# Designing a minibinder for a peptidase C39-like domain-containing protein

The target is a peptidase C39-like domain-containing protein, possibly just one domain of it. Its binding site consists mainly of strands bearing hydrophobic side chains, together with loops and a short helical stretch.

Target sequence: MAYSLSGLQQIGPGGKGPRLWMYSTTDAIAAMNSEGYFNNASDLLQVRDTIIAVDSNTPTNHLVIVLSNASGVVDVSDGLAITETDSD

The starting binder, with 66 residues and three helices: MSKMEREAIQWAVNQLDDFLSQVDREMAAGGPQSPKVMAFMRKFGLSGIKMLRRTRRILRRMLANN

Backbone model:
């Protein structure tokens, strides 16, 4: 499924350093961390921006980082799961 | 966790602290007032705020786990 602008919202102030975004969708994290998923947001996302990637369907939350944004192609990290489960 | 990952998490926590403090101040004053809080509440509502608080809690735990 394609990226939807209506699901993306900047949380922090703009202008300085990396930005923080929240993106909520029914797509799974595997779709969101696929190369090119965020290409239509290439004008908004910058390298080192952090996105709280919410899959409202499963549900899951992951923290992804914009790794590259070149020639209209946006690549993000696979995602760091944000869970309440304690490690041993 | 890598140094880059730790720095990103710390930065995200700092941004969440700033935003959630502003949300708290505005709700105490009668509701959302600033453009970014109003925009966030329009898109995600109180459920979104709850999600951000949970995210901040978990990220802080991850930072404490050196």
């Amino acid at each position: 499924m394609a990226y939807s602008l209506s699901g993306l919202q900047q949380i922090g102030p703009g202008g300085k350093g990396p930005r923080l975004w929240m993106y909520s969708t029914t797509d799974a994290i595997a779709a969101m961390n696929s190369e090119g998923y965020f290409n239509n947001a290439s004008d908004l996302l910058q390298v080192r921006d952090t996105i709280i990637a919410v899959d409202s369907n499963t549900p899951t939350n992951h923290l992804v980082i914009v790794l590259s944004n070149a020639s209209g192609v946006v690549d993000v990290s696979d995602g760091l799961a944000i869970t309440e489960t304690d490690s041993d | 966790m890598s140094k880059m990952e730790r720095e990103a998490i710390q930065w995200a926590v700092n941004q969440l602290d700033d935003f959630l403090s502003q949300v708290d101040r505005e709700m105490a004053a009668g509701g959302p007032q600033s453009p970014k809080v109003m925009a966030f509440m329009r898109k995600f509502g109180l459920s979104g705020i709850k999600m951000l608080r949970r995210t901040r809690r978990i990220l802080r735990r991850m930072l404490a786990n050196n």

All structures and binding changes here are a computer model's predictions, not measurements. Each variant mutates the incumbent, the best binder so far, and its mutations carry forward only if it becomes the new incumbent.

## Variant 1

Problem: Binder Trp11, Gln15 and Leu16 surround target Leu20, while Arg61 grazes target Glu84. What does Trp11Ile + Gln15Arg + Leu16Tyr + Arg61His do?

Solution: The variant is predicted to bind more weakly. It cannot be placed reliably on the target, so disrupted packing along helix 1 is only a guess.

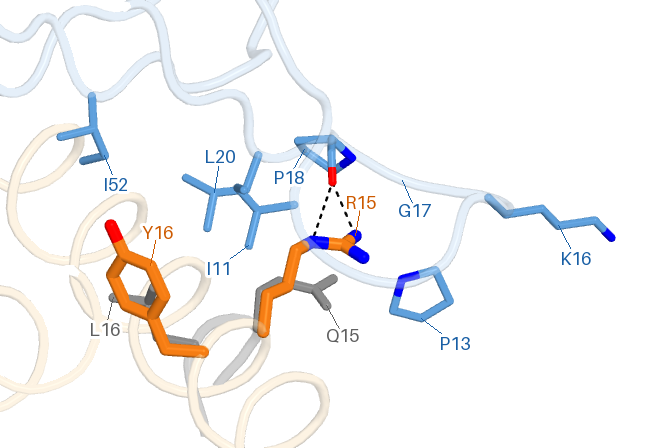
Gln15Arg + Leu16Tyr near target Ile11, Pro18, Leu20 and Ile52, with old side chains gray, new ones orange and target residues blue. These views use one predicted model apiece and draw its polar contacts as dashes; the text counts only contacts that most of the models share.

## Variant 2

Problem: Binder Leu16 contacts target Leu20 and Ile52, Lys43 hydrogen-bonds to target Leu8's backbone, and Ala8 and Arg61 make only marginal contact. How does Ala8Val + Leu16Ser + Lys43Arg + Arg61Pro fare?

Solution: It is inferior by the score, and its position is uncertain. Serine removes hydrophobic surface and proline may distort helix 3, but neither effect is isolated.

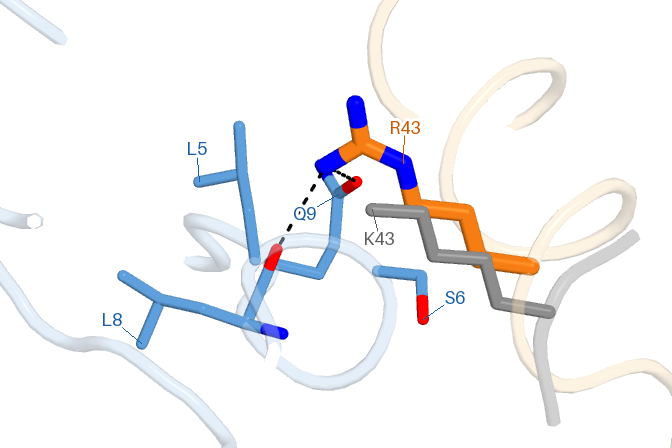
Lys43Arg beside target Leu5, Ser6, Leu8 and Gln9.

## Variant 3

Problem: Binder Arg54, on helix 3, forms a salt bridge with target Glu84. What follows from Arg54Asn?

Solution: Predicted binding is about the same, so the incumbent stays. Asparagine only brushes Glu84, suggesting that the salt bridge adds little.

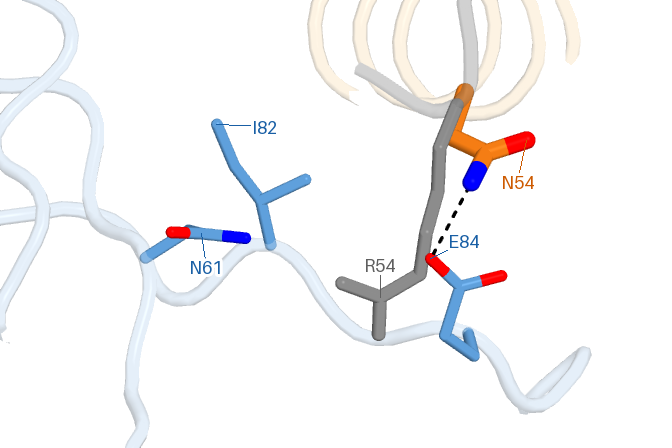
Arg54Asn with target Asn61, Ile82 and Glu84.

## Variant 4

Problem: Binder Phe40 touches target Gln9, Ile11 and Met22, Lys43 meets target Ser6 and Leu8, Thr55 touches target Ile52, and Leu59 has no steady partner. What about Phe40Met + Lys43Ile + Thr55Phe + Leu59Phe?

Solution: The score is essentially level. Both new rings reach target Ile52 and Ile82, but Met40 lacks the target Gln9 contact and Ile43 the backbone hydrogen bond. Gains and losses may cancel.

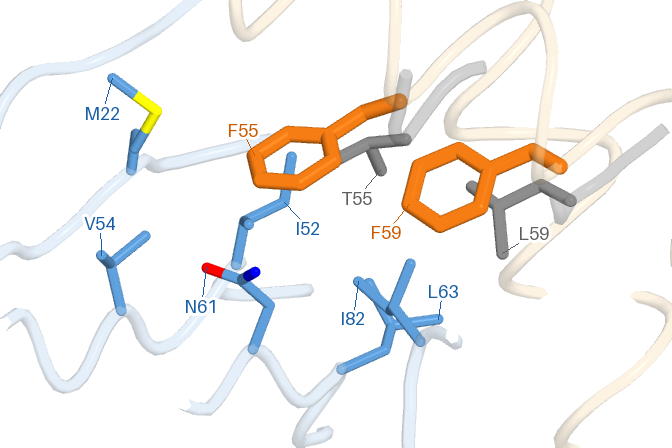
Thr55Phe + Leu59Phe among target Ile52, Asn61, Leu63 and Ile82.

## Variant 5

Problem: Binder Thr55, on helix 3, rests against target Ile52. What does Thr55Asn do?

Solution: This variant is predicted to bind more tightly and becomes the incumbent. Asn55 hydrogen-bonds to target Asn61 and touches target Ile82, so its amide plausibly suits a polar spot amid hydrophobic residues. Helix 1 also gains contact with target Ile65, though binder Trp11 loses some packing.

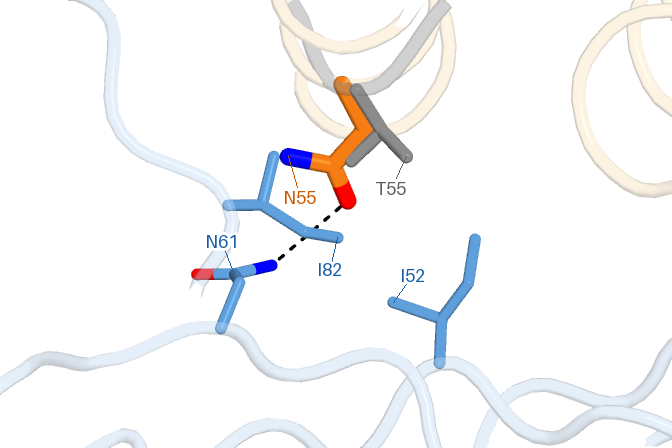
Thr55Asn with target Ile52, Asn61 and Ile82.

## Variant 6

Problem: Binder Ile9 touches target Leu80, Gln15 touches target Leu20, and Lys36 hydrogen-bonds to the backbone of target Gly12 and Pro13. How does Ile9Ala + Gln15Glu + Lys36Tyr compare?

Solution: It is superior by the score, and all three mutations carry forward. Tyr36 lies against the same loop, and Glu15 keeps its position's contact. Ala9 nearly lets go of target Leu80, which binder Met1 now reaches. No single mutation can take the credit.

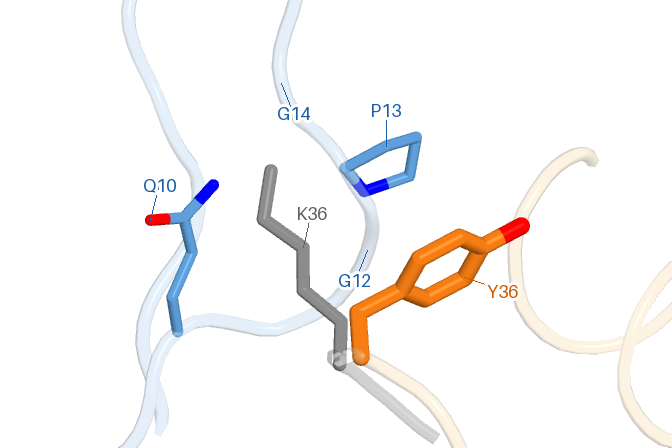
Lys36Tyr beside target Gln10, Gly12, Pro13 and Gly14.

## Variant 7

Problem: Binder Glu5 touches target Leu80, Phe19 and Tyr36 cover the target's Ile11–Pro13 loop, and Lys43 bonds to the backbone of target Ser6 and Leu8. What follows from Glu5Leu + Phe19Ile + Tyr36Phe + Lys43Thr?

Solution: The variant is predicted to bind far more weakly. Thr43 makes neither hydrogen bond, binder Trp11 loses its bond to target Pro18, and binder Phe40 leaves target Gln9 and Met22. These scattered losses probably add up.

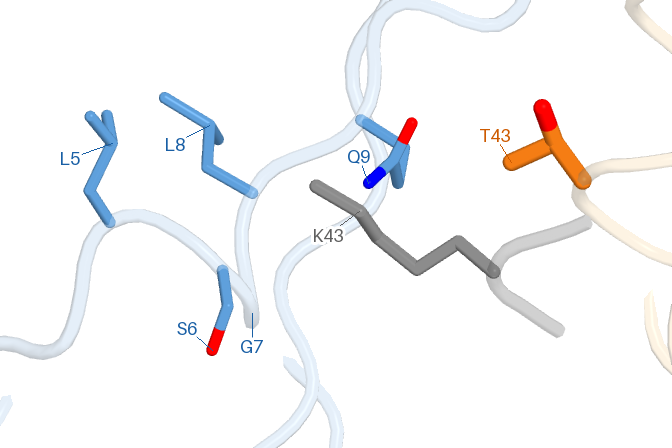
Lys43Thr beside target Leu5 through Gln9.

## Variant 8

Problem: Binder Ala12 sits against target Leu63, Arg61 grazes target Glu84, and Met62 contacts target Leu80. What does Ala12Ile + Arg61Tyr + Met62Gln do?

Solution: By the score, it is inferior. Ile12 adds target Leu20 and Thr50, but binder Trp11 and Glu15 lose interactions, suggesting crowding. Gln62 trades hydrophobic packing for a hydrogen bond to target Ala81's backbone, and Tyr61 finds no partner.

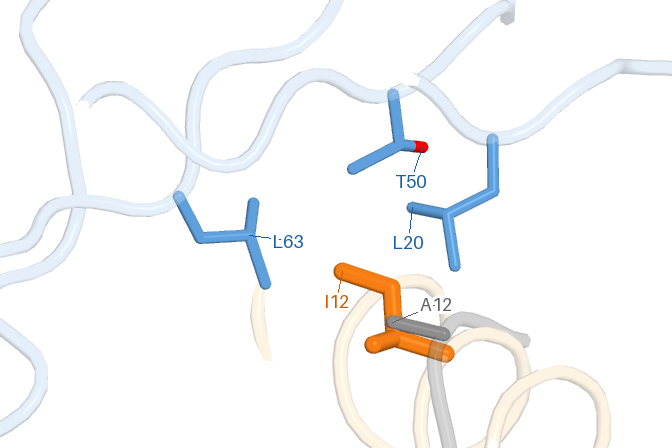
Ala12Ile among target Leu20, Thr50 and Leu63.

## Variant 9

Problem: Binder Trp11 touches target Gly17 and hydrogen-bonds to target Pro18, Tyr36 covers target Gly12 and Pro13, and Lys50 and Arg61 make little or no contact. How does Trp11Phe + Tyr36Ser + Lys50Glu + Arg61Lys fare?

Solution: It is predicted to bind more tightly and takes over as incumbent. Phe11 nestles against target Pro18, Arg19, Leu20 and Thr50, Ser36 keeps the loop contacts, and Glu50 and Lys61 have no steady partners. The smaller ring may fit better, though it is not tested alone.

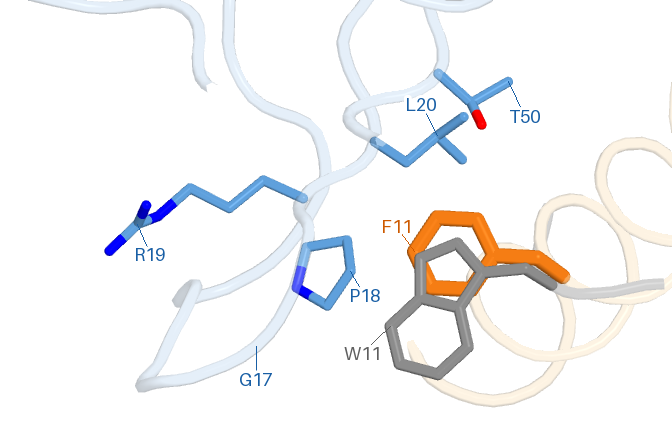
Trp11Phe with target Gly17 through Leu20 and Thr50.

## Variant 10

Problem: Binder Arg42, Gly48 and Glu50 make no lasting target contact. What about Arg42Lys + Gly48Glu + Glu50Lys?

Solution: Predicted binding hardly moves. Glu48 reaches target Met22 and binder Lys61 pairs with target Asp88, while some packing elsewhere lapses. Restoring Lys50 at no apparent cost suggests that the charge there matters little.

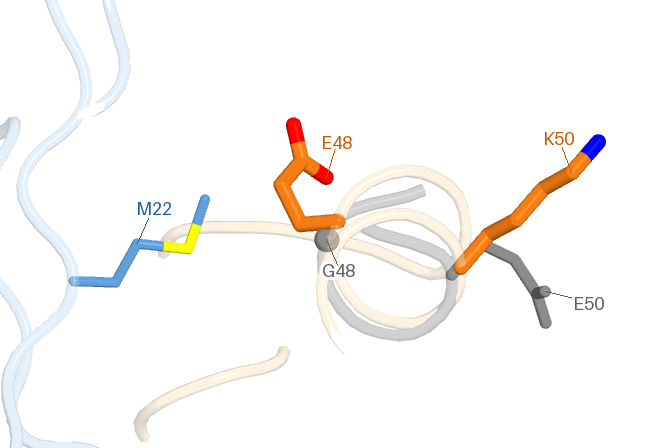
Gly48Glu + Glu50Lys with target Met22.

## Variant 11

Problem: Binder Lys43, on helix 2, bonds to the backbone of target Ser6 and Leu8 and touches target Gln9. What does Lys43Ile do alone?

Solution: It roughly ties with the incumbent. Ile43 keeps only the Gln9 contact, and binder Ala12 gains target Leu20. The hydrogen bonds appear dispensable, so their loss alone is unlikely to explain variant 7.

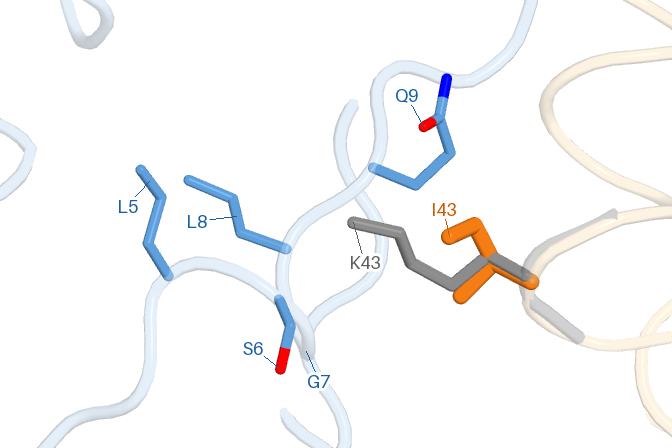
Lys43Ile beside target Leu5 through Gln9.

## Variant 12

Problem: Binder Glu7 grazes target Arg48, Phe19 covers target Ile11 and Gly12, and Asn55 now touches only target Ile82. How does Glu7Gln + Phe19Trp + Asn55Leu compare?

Solution: The score is about unchanged. Gln7 loses contact, Trp19 covers the same loop residues, and Leu55 meets target Asn61 and Ile82. With the hydrogen bond from Asn55 already absent, similarly sized leucine may serve equally well.

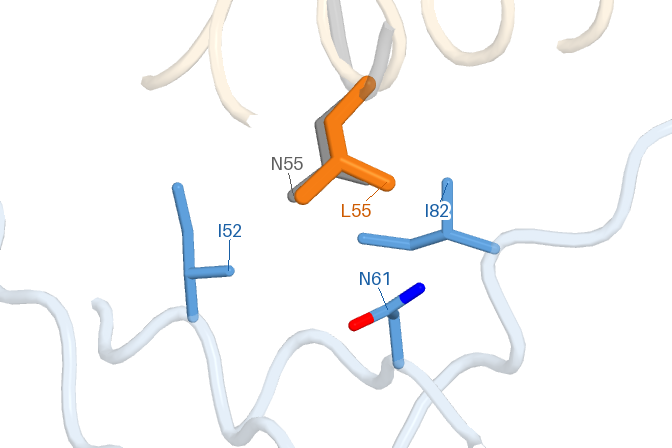
Asn55Leu with target Ile52, Asn61 and Ile82.

## Variant 13

Problem: Binder Glu5 touches target Leu80, Pro35 has no steady partner, and Arg57 forms a salt bridge with target Glu84. What follows from Glu5Thr + Pro35Glu + Arg57Lys?

Solution: The variant is predicted to bind about as tightly. Thr5 retains the Leu80 contact. Lys57 loses the bridge, but binder Lys61 takes it up, perhaps compensating.

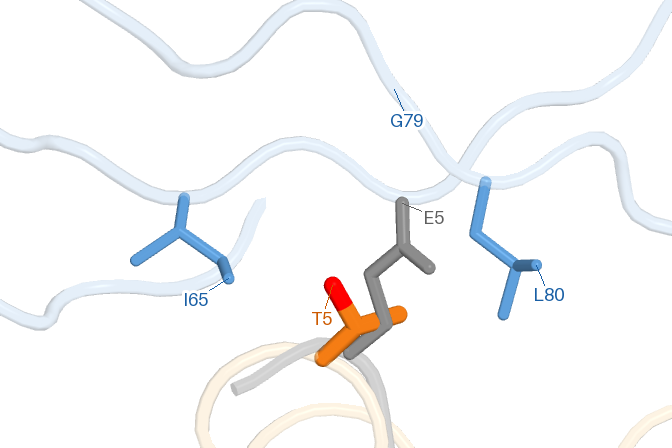
Glu5Thr near target Ile65, Gly79 and Leu80.

## Variant 14

Problem: Binder Glu7 brushes target Arg48, Phe11 contacts target Pro18–Leu20 and Thr50, and Phe19 and Ser36 line the target's Ile11–Pro13 loop. What does Glu7Asp + Phe11Met + Phe19Ile + Ser36Asp do?

Solution: It is predicted to bind more weakly. Met11 loses target Leu20 and Ile19 loses target Gly12, while Asp36 stays on the loop. Aromatic rings may cover these surfaces better than aliphatic chains.

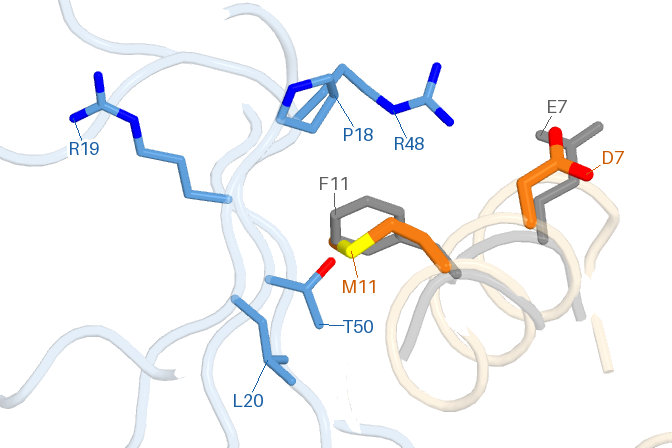
Phe11Met + Glu7Asp with target Pro18, Arg19, Leu20, Arg48 and Thr50.

## Variant 15

Problem: Binder Glu5 and Met62 touch target Leu80, Ala39 grazes target Gln9, and Met51 rests on target Met22 and Val54. How does Glu5Leu + Ala39Ile + Met51Leu + Met62Phe fare?

Solution: The result is inferior by the score. All four positions keep their partners, so their contacts give no clear explanation. Ile39 presses on target Gln9 as binder Phe40 loses it, possibly through competition for space.

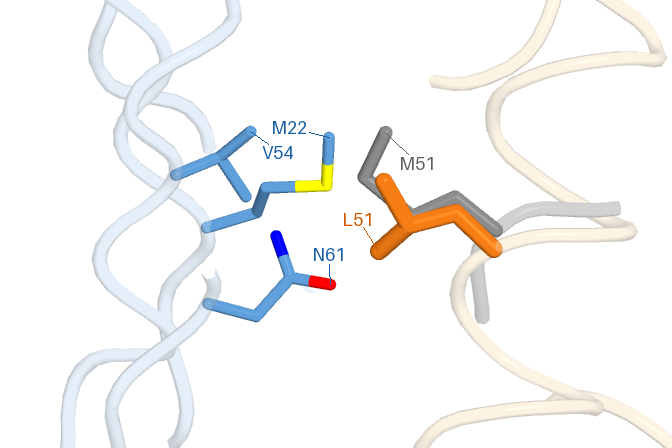
Met51Leu with target Met22, Val54 and Asn61.

## Variant 16

Problem: Binder Ala12 touches target Leu63, Ala39 brushes target Gln9, and Lys43 bonds to target Ser6 and Leu8. What about Ala12Pro + Ala39Lys + Lys43Ser?

Solution: It is far inferior by the score. The binder shifts, all three positions lose contact, and its Met1 and Met4 lose their packing. Proline within helix 1 is a plausible cause, since it breaks helical hydrogen bonding, but the other mutations may contribute.

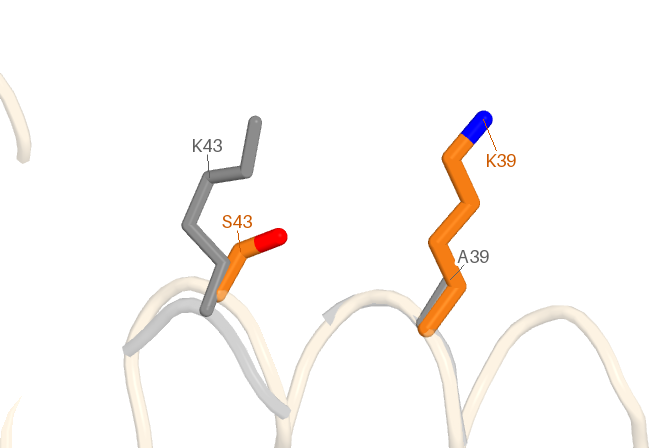
Lys43Ser + Ala39Lys, with the old binder overlaid on the new pose and no target residue near enough to draw.

## Variant 17

Problem: Binder Arg6 has no steady partner, Ser36 touches target Gly12 and Pro13, and Arg57 pairs with target Glu84. What does Arg6Lys + Ser36Lys + Arg57Lys do?

Solution: This variant is predicted to bind more weakly. Lys36 keeps the loop contacts, but binder Met51 leaves target Met22. Unlike in variant 13, nothing replaces the lost salt bridge, which may explain part of the decline.

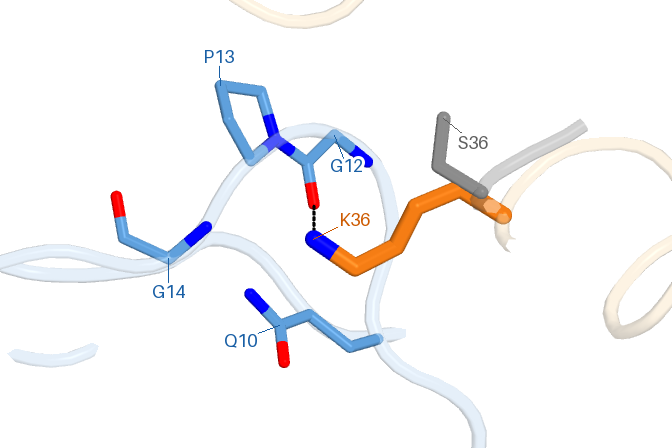
Ser36Lys beside target Gln10, Gly12, Pro13 and Gly14.

## What this target wants

The best design is variant 9, predicted to bind far more tightly than the start. It carries Ile9Ala + Trp11Phe + Gln15Glu + Lys36Ser + Lys50Glu + Thr55Asn + Arg61Lys.

Final sequence: MSKMEREAAQFAVNELDDFLSQVDREMAAGGPQSPSVMAFMRKFGLSGIEMLRRNRRILRKMLANN

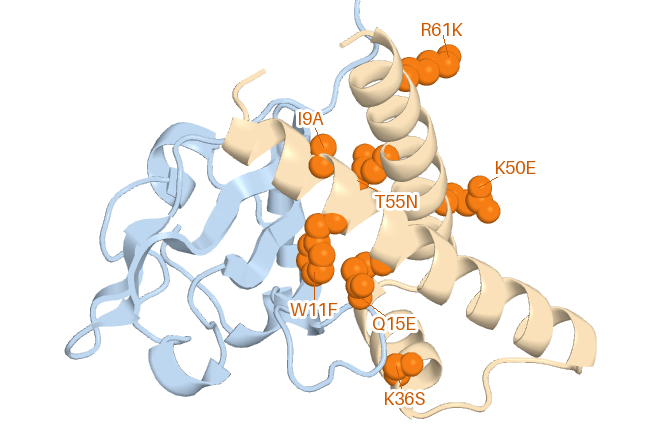
The final complex, with the target pale blue, the binder pale orange and side chains that differ from the start as orange spheres.

The predictions favor a broad hydrophobic face across all three helices. Binder Leu16, Phe40, Phe44, Met51 and Leu52 cover the region around target Ile11 and Met22, while binder Ile58, Leu59 and Met62 line the target's Leu80–Glu84 loop.

They also favor phenylalanine at binder position 11, an aromatic ring at 19, a small residue at 12, and serine or tyrosine at 36, although this evidence comes from combined mutations. Asparagine over threonine at 55 is the only isolated gain, and leucine there later appears acceptable.

The hydrogen bonds from binder Lys43 and the salt bridge from Arg54 look optional, though keeping a positive partner for target Glu84 may help. The predictions disfavor combinations that put proline within a helix, enlarge binder Ala12, remove the rings at 11 or 19, or replace binder Leu16 or Met62.